Scientist: Which surface of the target does this minibinder cover?

Colleague: It lies along a helix of cyclic pyranopterin monophosphate synthase from Acidobacteriota, reaching the preceding glycine-rich loop and a neighbouring strand. All structures and binding effects here come from computation, not experiment.

Scientist: The target sequence is MTLTHLDPEGRPRMVDVSAKAPTRRRAVAAGYLALCPECAEALATGGGPKGDPWSTARIAAVLGAKRTGDLIPLAHPLPLEAVTVEHRFDPALRRAWLRAEVSLEGRTGVEMEALTAVSVGLLALYDMLKAVSHRMEVGPVRLLLKEGGRRGRIQEAWEDCPWQE

The starting binder is GATPEQIEAFRRDLLEADREVRAAERDPGSPNAALVRRSRPRTGREVMDAADALAREYGVPKADAQRVVVDNGIDLDAVGYLLALRQ

Folding the sequences together gives this model.
Amino acid sequence: MTLTHLDPEGRPRMVDVSAKAPTRRRAVAAGYLALCPECAEALATGGGPKGDPWSTARIAAVLGAKRTGDLIPLAHPLPLEAVTVEHRFDPALRRAWLRAEVSLEGRTGVEMEALTAVSVGLLALYDMLKAVSHRMEVGPVRLLLKEGGRRGRIQEAWEDCPWQE
Amino acid sequence: GATPEQIEAFRRDLLEADREVRAAERDPGSPNAALVRRSRPRTGREVMDAADALAREYGVPKADAQRVVVDNGIDLDAVGYLLALRQ
């Protein structure tokens, strides 16, 4: 759904975005998978016959970003230009972090693509570890940065997050 | 295990494949555009299978190939395209 606003009679009206000029749109999201001790130990020892769990999760995140238009009913399919996914492991708190940055030249923001990327990446990491145990929690996932829209740069602090925006 | 030379050869070829994939997206009439379209992975499984096949082709462990794929910010279509060029 694009913007909805009221006409002079108070009825909802969809905002026409066809006159907007394309801009550089960028969004960053982050989140973590909370791990039981067994899953944290397994992740700390690294890859196995299925490959590197972190790389698998990052590939899934890229695909999630690209498929957001197929998954989120009101999100438009978008030709994403860059999707960058980073990871950090916090063994003391048993948190497996992902950060996704998404950008394109376009008329709509990419925050849903960034959020979807992190969410799907964390699910793929869960899938890689579930043979060890299902005692894991997906999330939280939060939007940290959005820029290129009419309101300019929107940024949210997250004290626990290992990345600063 | 893989030598640094094997990993660098894979990385170099993948980055060139990425450049060609991105060029094909901007110019559908470019020489490689048809192969880019035909080789595009349709599913996450196809991306992983292509990465695994490239790992075997370049003589690198699966985990190392996967890391090269994600660390370089490439279009994942480049994985399918590079595999097609190698075969």

Each trial is compared with the template, the best design so far. What does A63N do in the binder's fourth helix?

Colleague: It is predicted to be tolerated, and the template stays. Alanine rests against target G51, whereas asparagine contacts target D52 and hydrogen-bonds to its backbone. Binder Q66 loses its own bond to that backbone, so the exchange may simply cancel out.

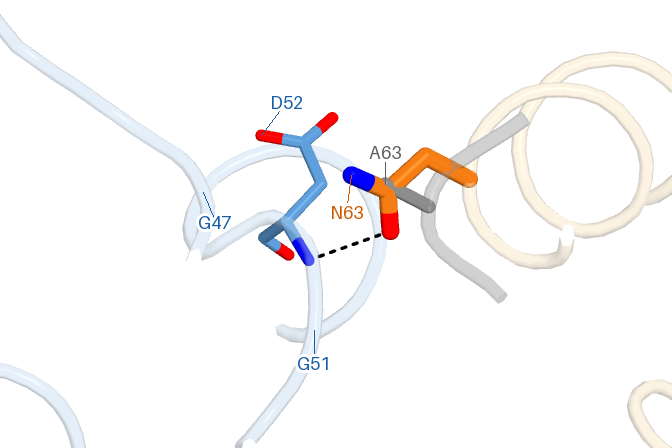
Binder mutation A63N near target G47, G51 and D52, with the old side chain gray, the new one orange and target residues blue. Each close-up shows one of several predicted models, with close polar atoms joined by dashes; the discussion ignores those that don't recur across predictions.

Scientist: And D71R, further along that helix?

Colleague: Predicted binding is weaker. Aspartate forms a salt bridge with target R58, while arginine finds no lasting partner, plausibly because like charges repel. Binder R22 also loses its hydrogen bond to the backbone of target E81.

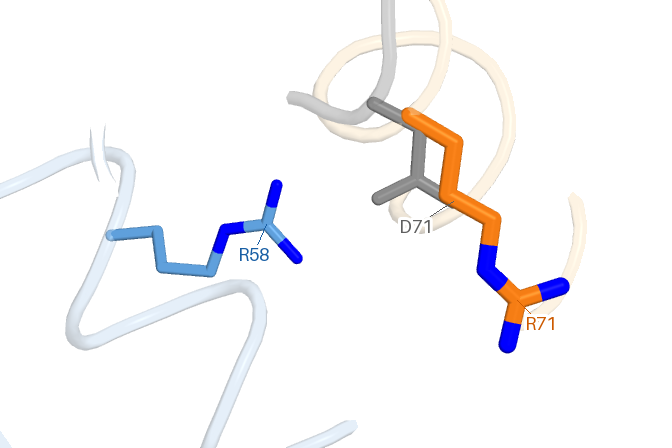
Binder mutation D71R with target R58.

Scientist: What about L76E, in the fifth helix?

Colleague: The modelled interface deteriorates. Leucine sits against target V62 and L63. Glutamate keeps the L63 contact and gains a salt bridge with target K66, but gives up V62, and binder R22's bond goes again. The ion pair apparently does not repay putting a charge on a hydrophobic patch.

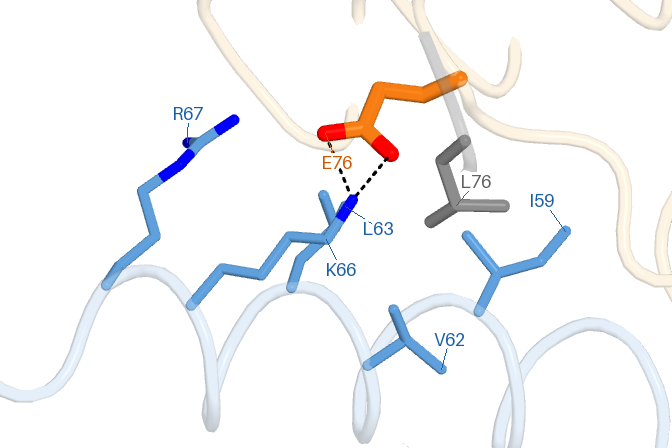
Binder mutation L76E with target I59, V62, L63, K66 and R67.

Scientist: How does R22S fare, in the first helix?

Colleague: Predicted binding is essentially unchanged, so the template stands. Serine makes no steady contact in place of arginine's bond to target E81. That bond looks dispensable, and its loss probably does not explain the previous two results.

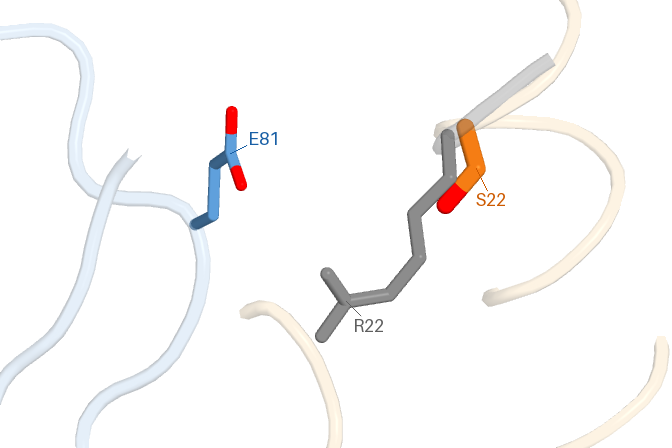
Binder mutation R22S with target E81.

Scientist: What happens with V70F and L76A together?

Colleague: They are predicted to be severely damaging, and the binder cannot be placed reliably. In the template, V70 nestles among target S55, R58 and I59, and its backbone hydrogen-bonds to R58. Phenylalanine may crowd that spot while alanine strips hydrophobic contact from position 76, but their effects cannot be separated.

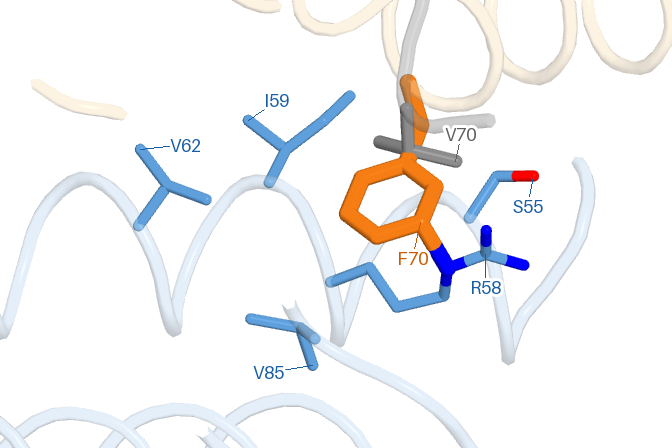
Binder mutation V70F with target S55, R58, I59, V62 and V85.

Scientist: And G44E, in the third helix?

Colleague: The modelled interface deteriorates sharply, leaving no trustworthy arrangement of the complex. Glycine only grazes target L63, so lost contacts explain little. Perhaps this close approach has no room for a long, charged side chain.

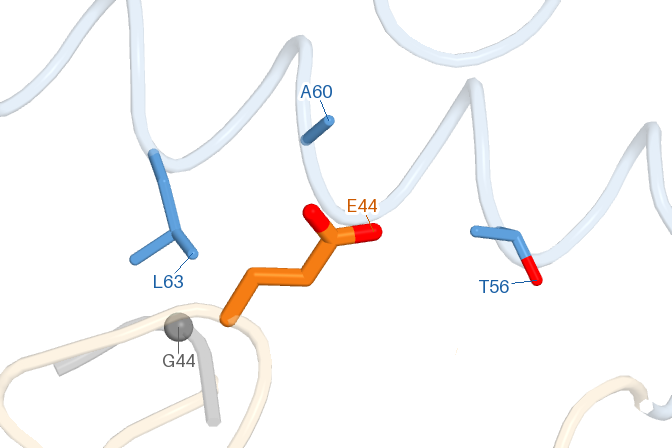
Binder mutation G44E with target T56, A60 and L63.

Scientist: What does D75M do, in the loop before the fifth helix?

Colleague: It makes predicted binding weaker. Aspartate pairs with target K66, whereas uncharged methionine has no persistent contact. Losing the salt bridge is the likely cost.

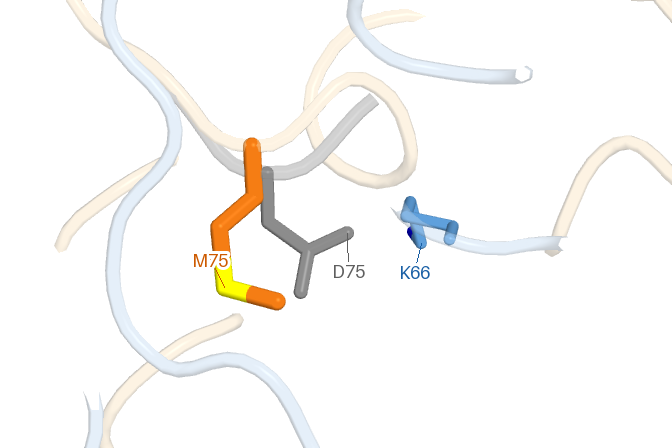
Binder mutation D75M with target K66.

Scientist: How about R67H with D75Q?

Colleague: Predicted binding is far weaker, and the binder's position becomes uncertain. In the template, binder R67 forms a salt bridge with target D52, as binder D75 does with target K66. Glutamine is neutral and histidine usually is, so both bridges are probably lost, though neither mutation can be blamed alone.

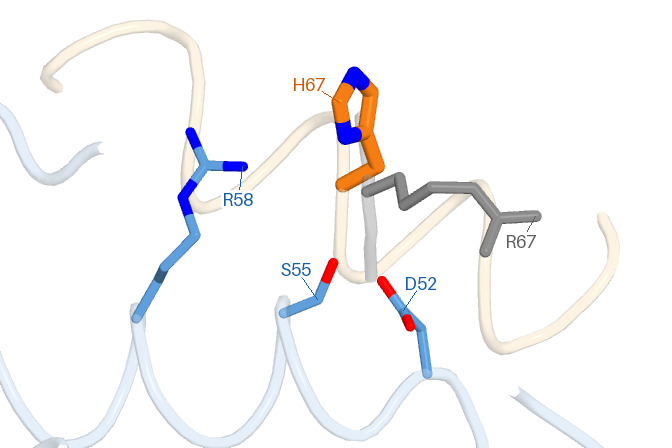
Binder mutation R67H with target D52, S55 and R58.

Scientist: Back at binder position 63, what about A63G?

Colleague: This is predicted to be tolerated, without displacing the template. Glycine gives up the contact with target G51 and only brushes target D52 and S55. Alanine's methyl group seems to contribute little.

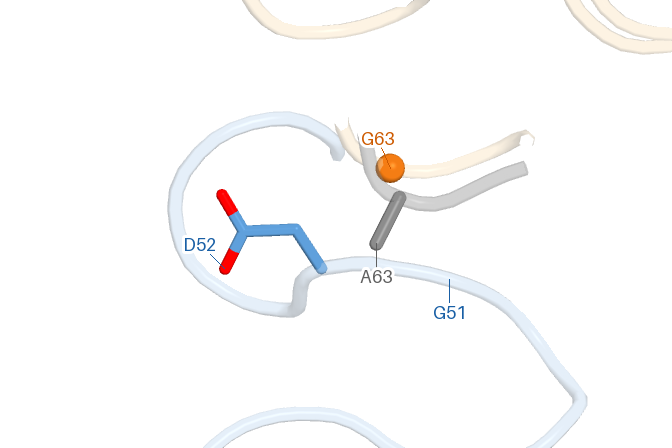
Binder mutation A63G with target G51 and D52.

Scientist: And A63S combined with D71F?

Colleague: The pair is predicted to be highly damaging, with no dependable binding geometry. Phenylalanine cannot keep aspartate's salt bridge to target R58. Since position 63 accepts glycine and asparagine, D71F is the likelier cause, but neither mutation appears on its own.

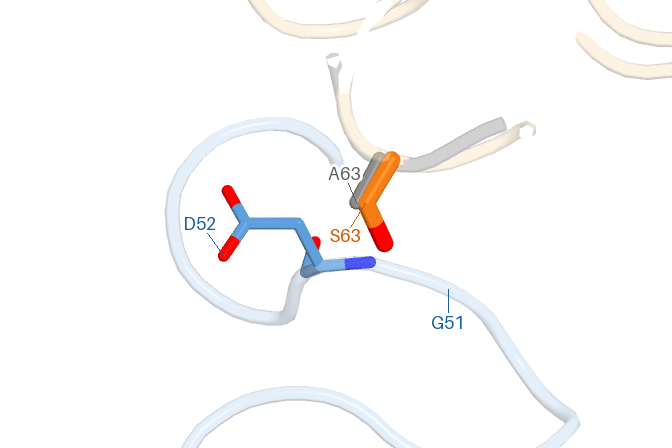
Binder mutation A63S with target G51 and D52.

Scientist: What does A63L do?

Colleague: The modelled interface deteriorates. Leucine leans on target D52 instead of G51, and binder K62 loses its hydrogen bond to the backbone of target P49. A bulky nonpolar group may suit this loop less than the similarly sized asparagine, which can hydrogen-bond to it.

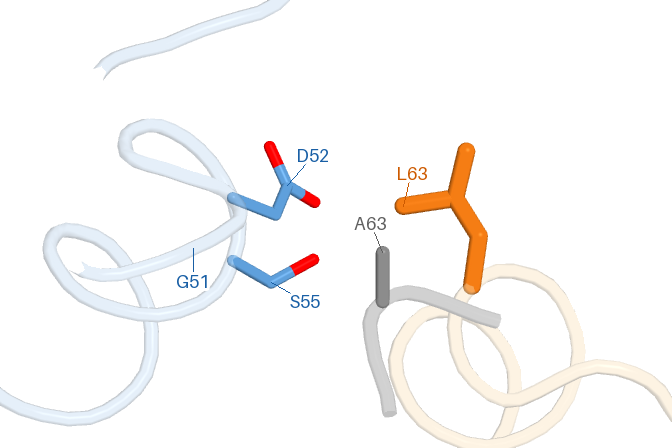
Binder mutation A63L with target G51, D52 and S55.

Scientist: What about A51I, in the third helix?

Colleague: The modelled interface improves, and this becomes the template. Alanine has no regular target contact, while isoleucine just reaches target I59, which binder Q66 now also lies against. Fuller packing around that hydrophobic residue may help, although the direct contact is faint.

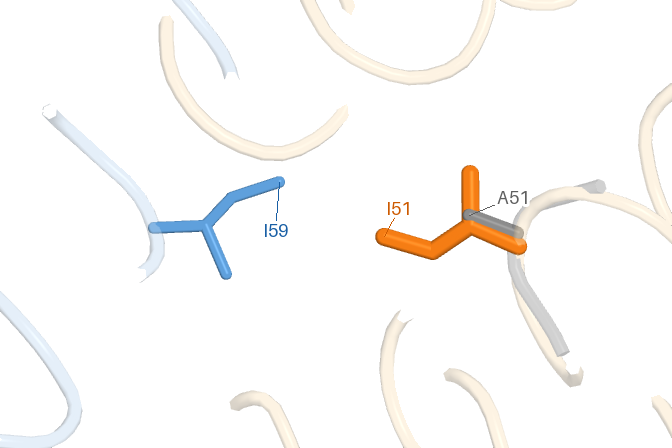
Binder mutation A51I with target I59.

Scientist: And G73E, in the loop after the fourth helix?

Colleague: It is predicted to be advantageous and joins A51I in the template. Glycine has no steady partner, but glutamate hydrogen-bonds to T84 on the target's strand. That added reach seems to outweigh losing binder R22's bond to target E81 and binder Q66's contact with target I59.

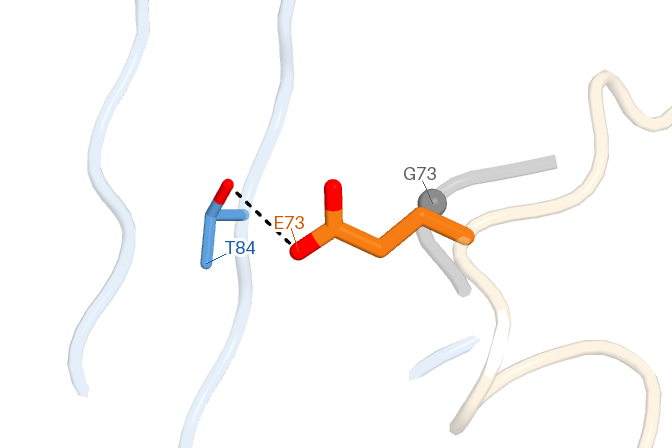
Binder mutation G73E with target T84.

Scientist: What if that position then changes again, with E73L?

Colleague: Predicted binding is weaker, so glutamate stays. Leucine cannot hydrogen-bond through its side chain and only skims target T84. This suggests that polarity matters here, beyond simply having a side chain.

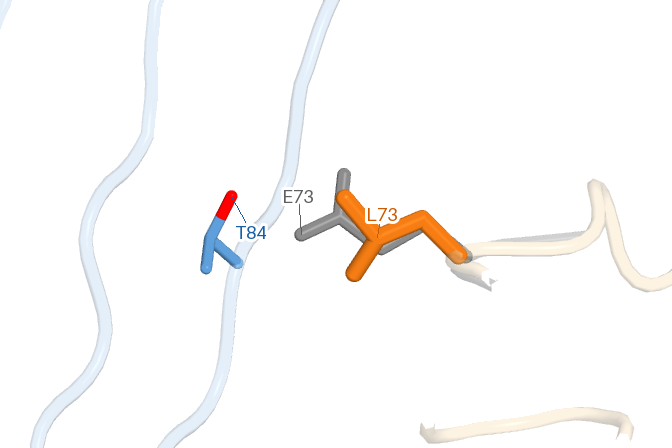
Binder mutation E73L with target T84.

Scientist: How do A34P, in the second helix, and K62F, in the fourth, fare together?

Colleague: Predicted binding is stronger, and both enter the template. Position 34 has no steady target contact before or after. By now the lysine only rests on target G51, while phenylalanine covers both K50 and G51, plausibly laying its flat ring along the loop. Binder Q66 also gains contact with target S55 and a hydrogen bond to target T56. The contacts point to K62F, but proline could act through the binder's fold, so neither gets sole credit.

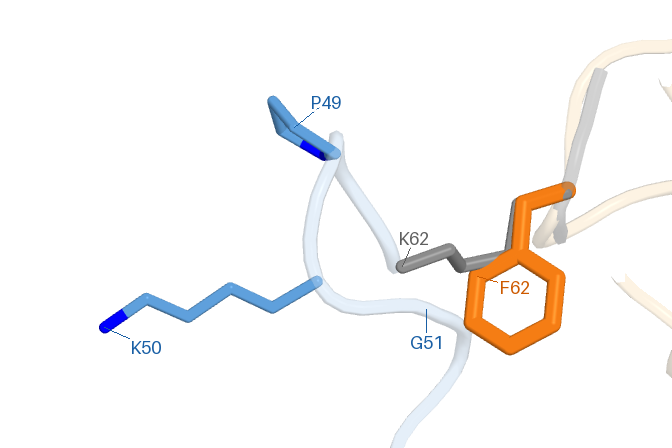
Binder mutation K62F with target P49, K50 and G51.

Scientist: And D75E?

Colleague: It is predicted to be tolerated, and the template keeps aspartate. Either acid forms the salt bridge with target K66, so charge seems to matter more than length. Binder E73 regains a hydrogen bond to target T84, which it merely touches in the current template, without a clear net benefit.

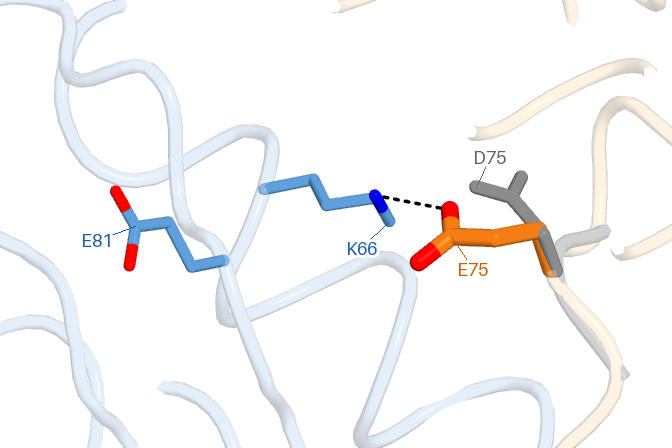
Binder mutation D75E with target K66 and E81.

Scientist: Which design is best overall?

Colleague: The one carrying A34P, A51I, K62F and G73E. Its predicted binding is much stronger than at the start, and its interface is modelled with confidence.

Its sequence is GATPEQIEAFRRDLLEADREVRAAERDPGSPNAPLVRRSRPRTGREVMDAIDALAREYGVPFADAQRVVVDNEIDLDAVGYLLALRQ

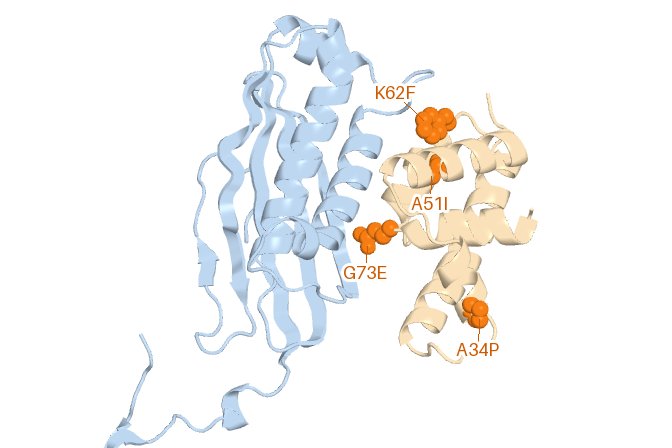
The whole final complex, with the target pale blue, the binder pale orange and side chains that differ from the start as orange spheres.

Scientist: So what does this target want from a binder?

Colleague: The predictions favor a hydrophobic centre flanked by complementary charges. Binder M48, V70 and L76 cover target I59, with L76 extending to V62 and L63, and isoleucine is preferred to alanine at nearby binder position 51. Acids at binder positions 71 and 75 meet target R58 and K66, while binder R67 pairs with target D52.

Along the target's loop and the start of its helix, the favored design has an aromatic ring at binder position 62, though that comes only alongside P34, a small or polar residue at 63, and Q66 bonding to target D52 and T56. At binder position 73, glutamate suits target T84 better than glycine or leucine.

Within the binder, the predictions argue against glutamate at 44 or 76, leucine at 63, and reversing the charge at 71 or removing it at 75. Enlarging V70 while shrinking L76 is also disfavored.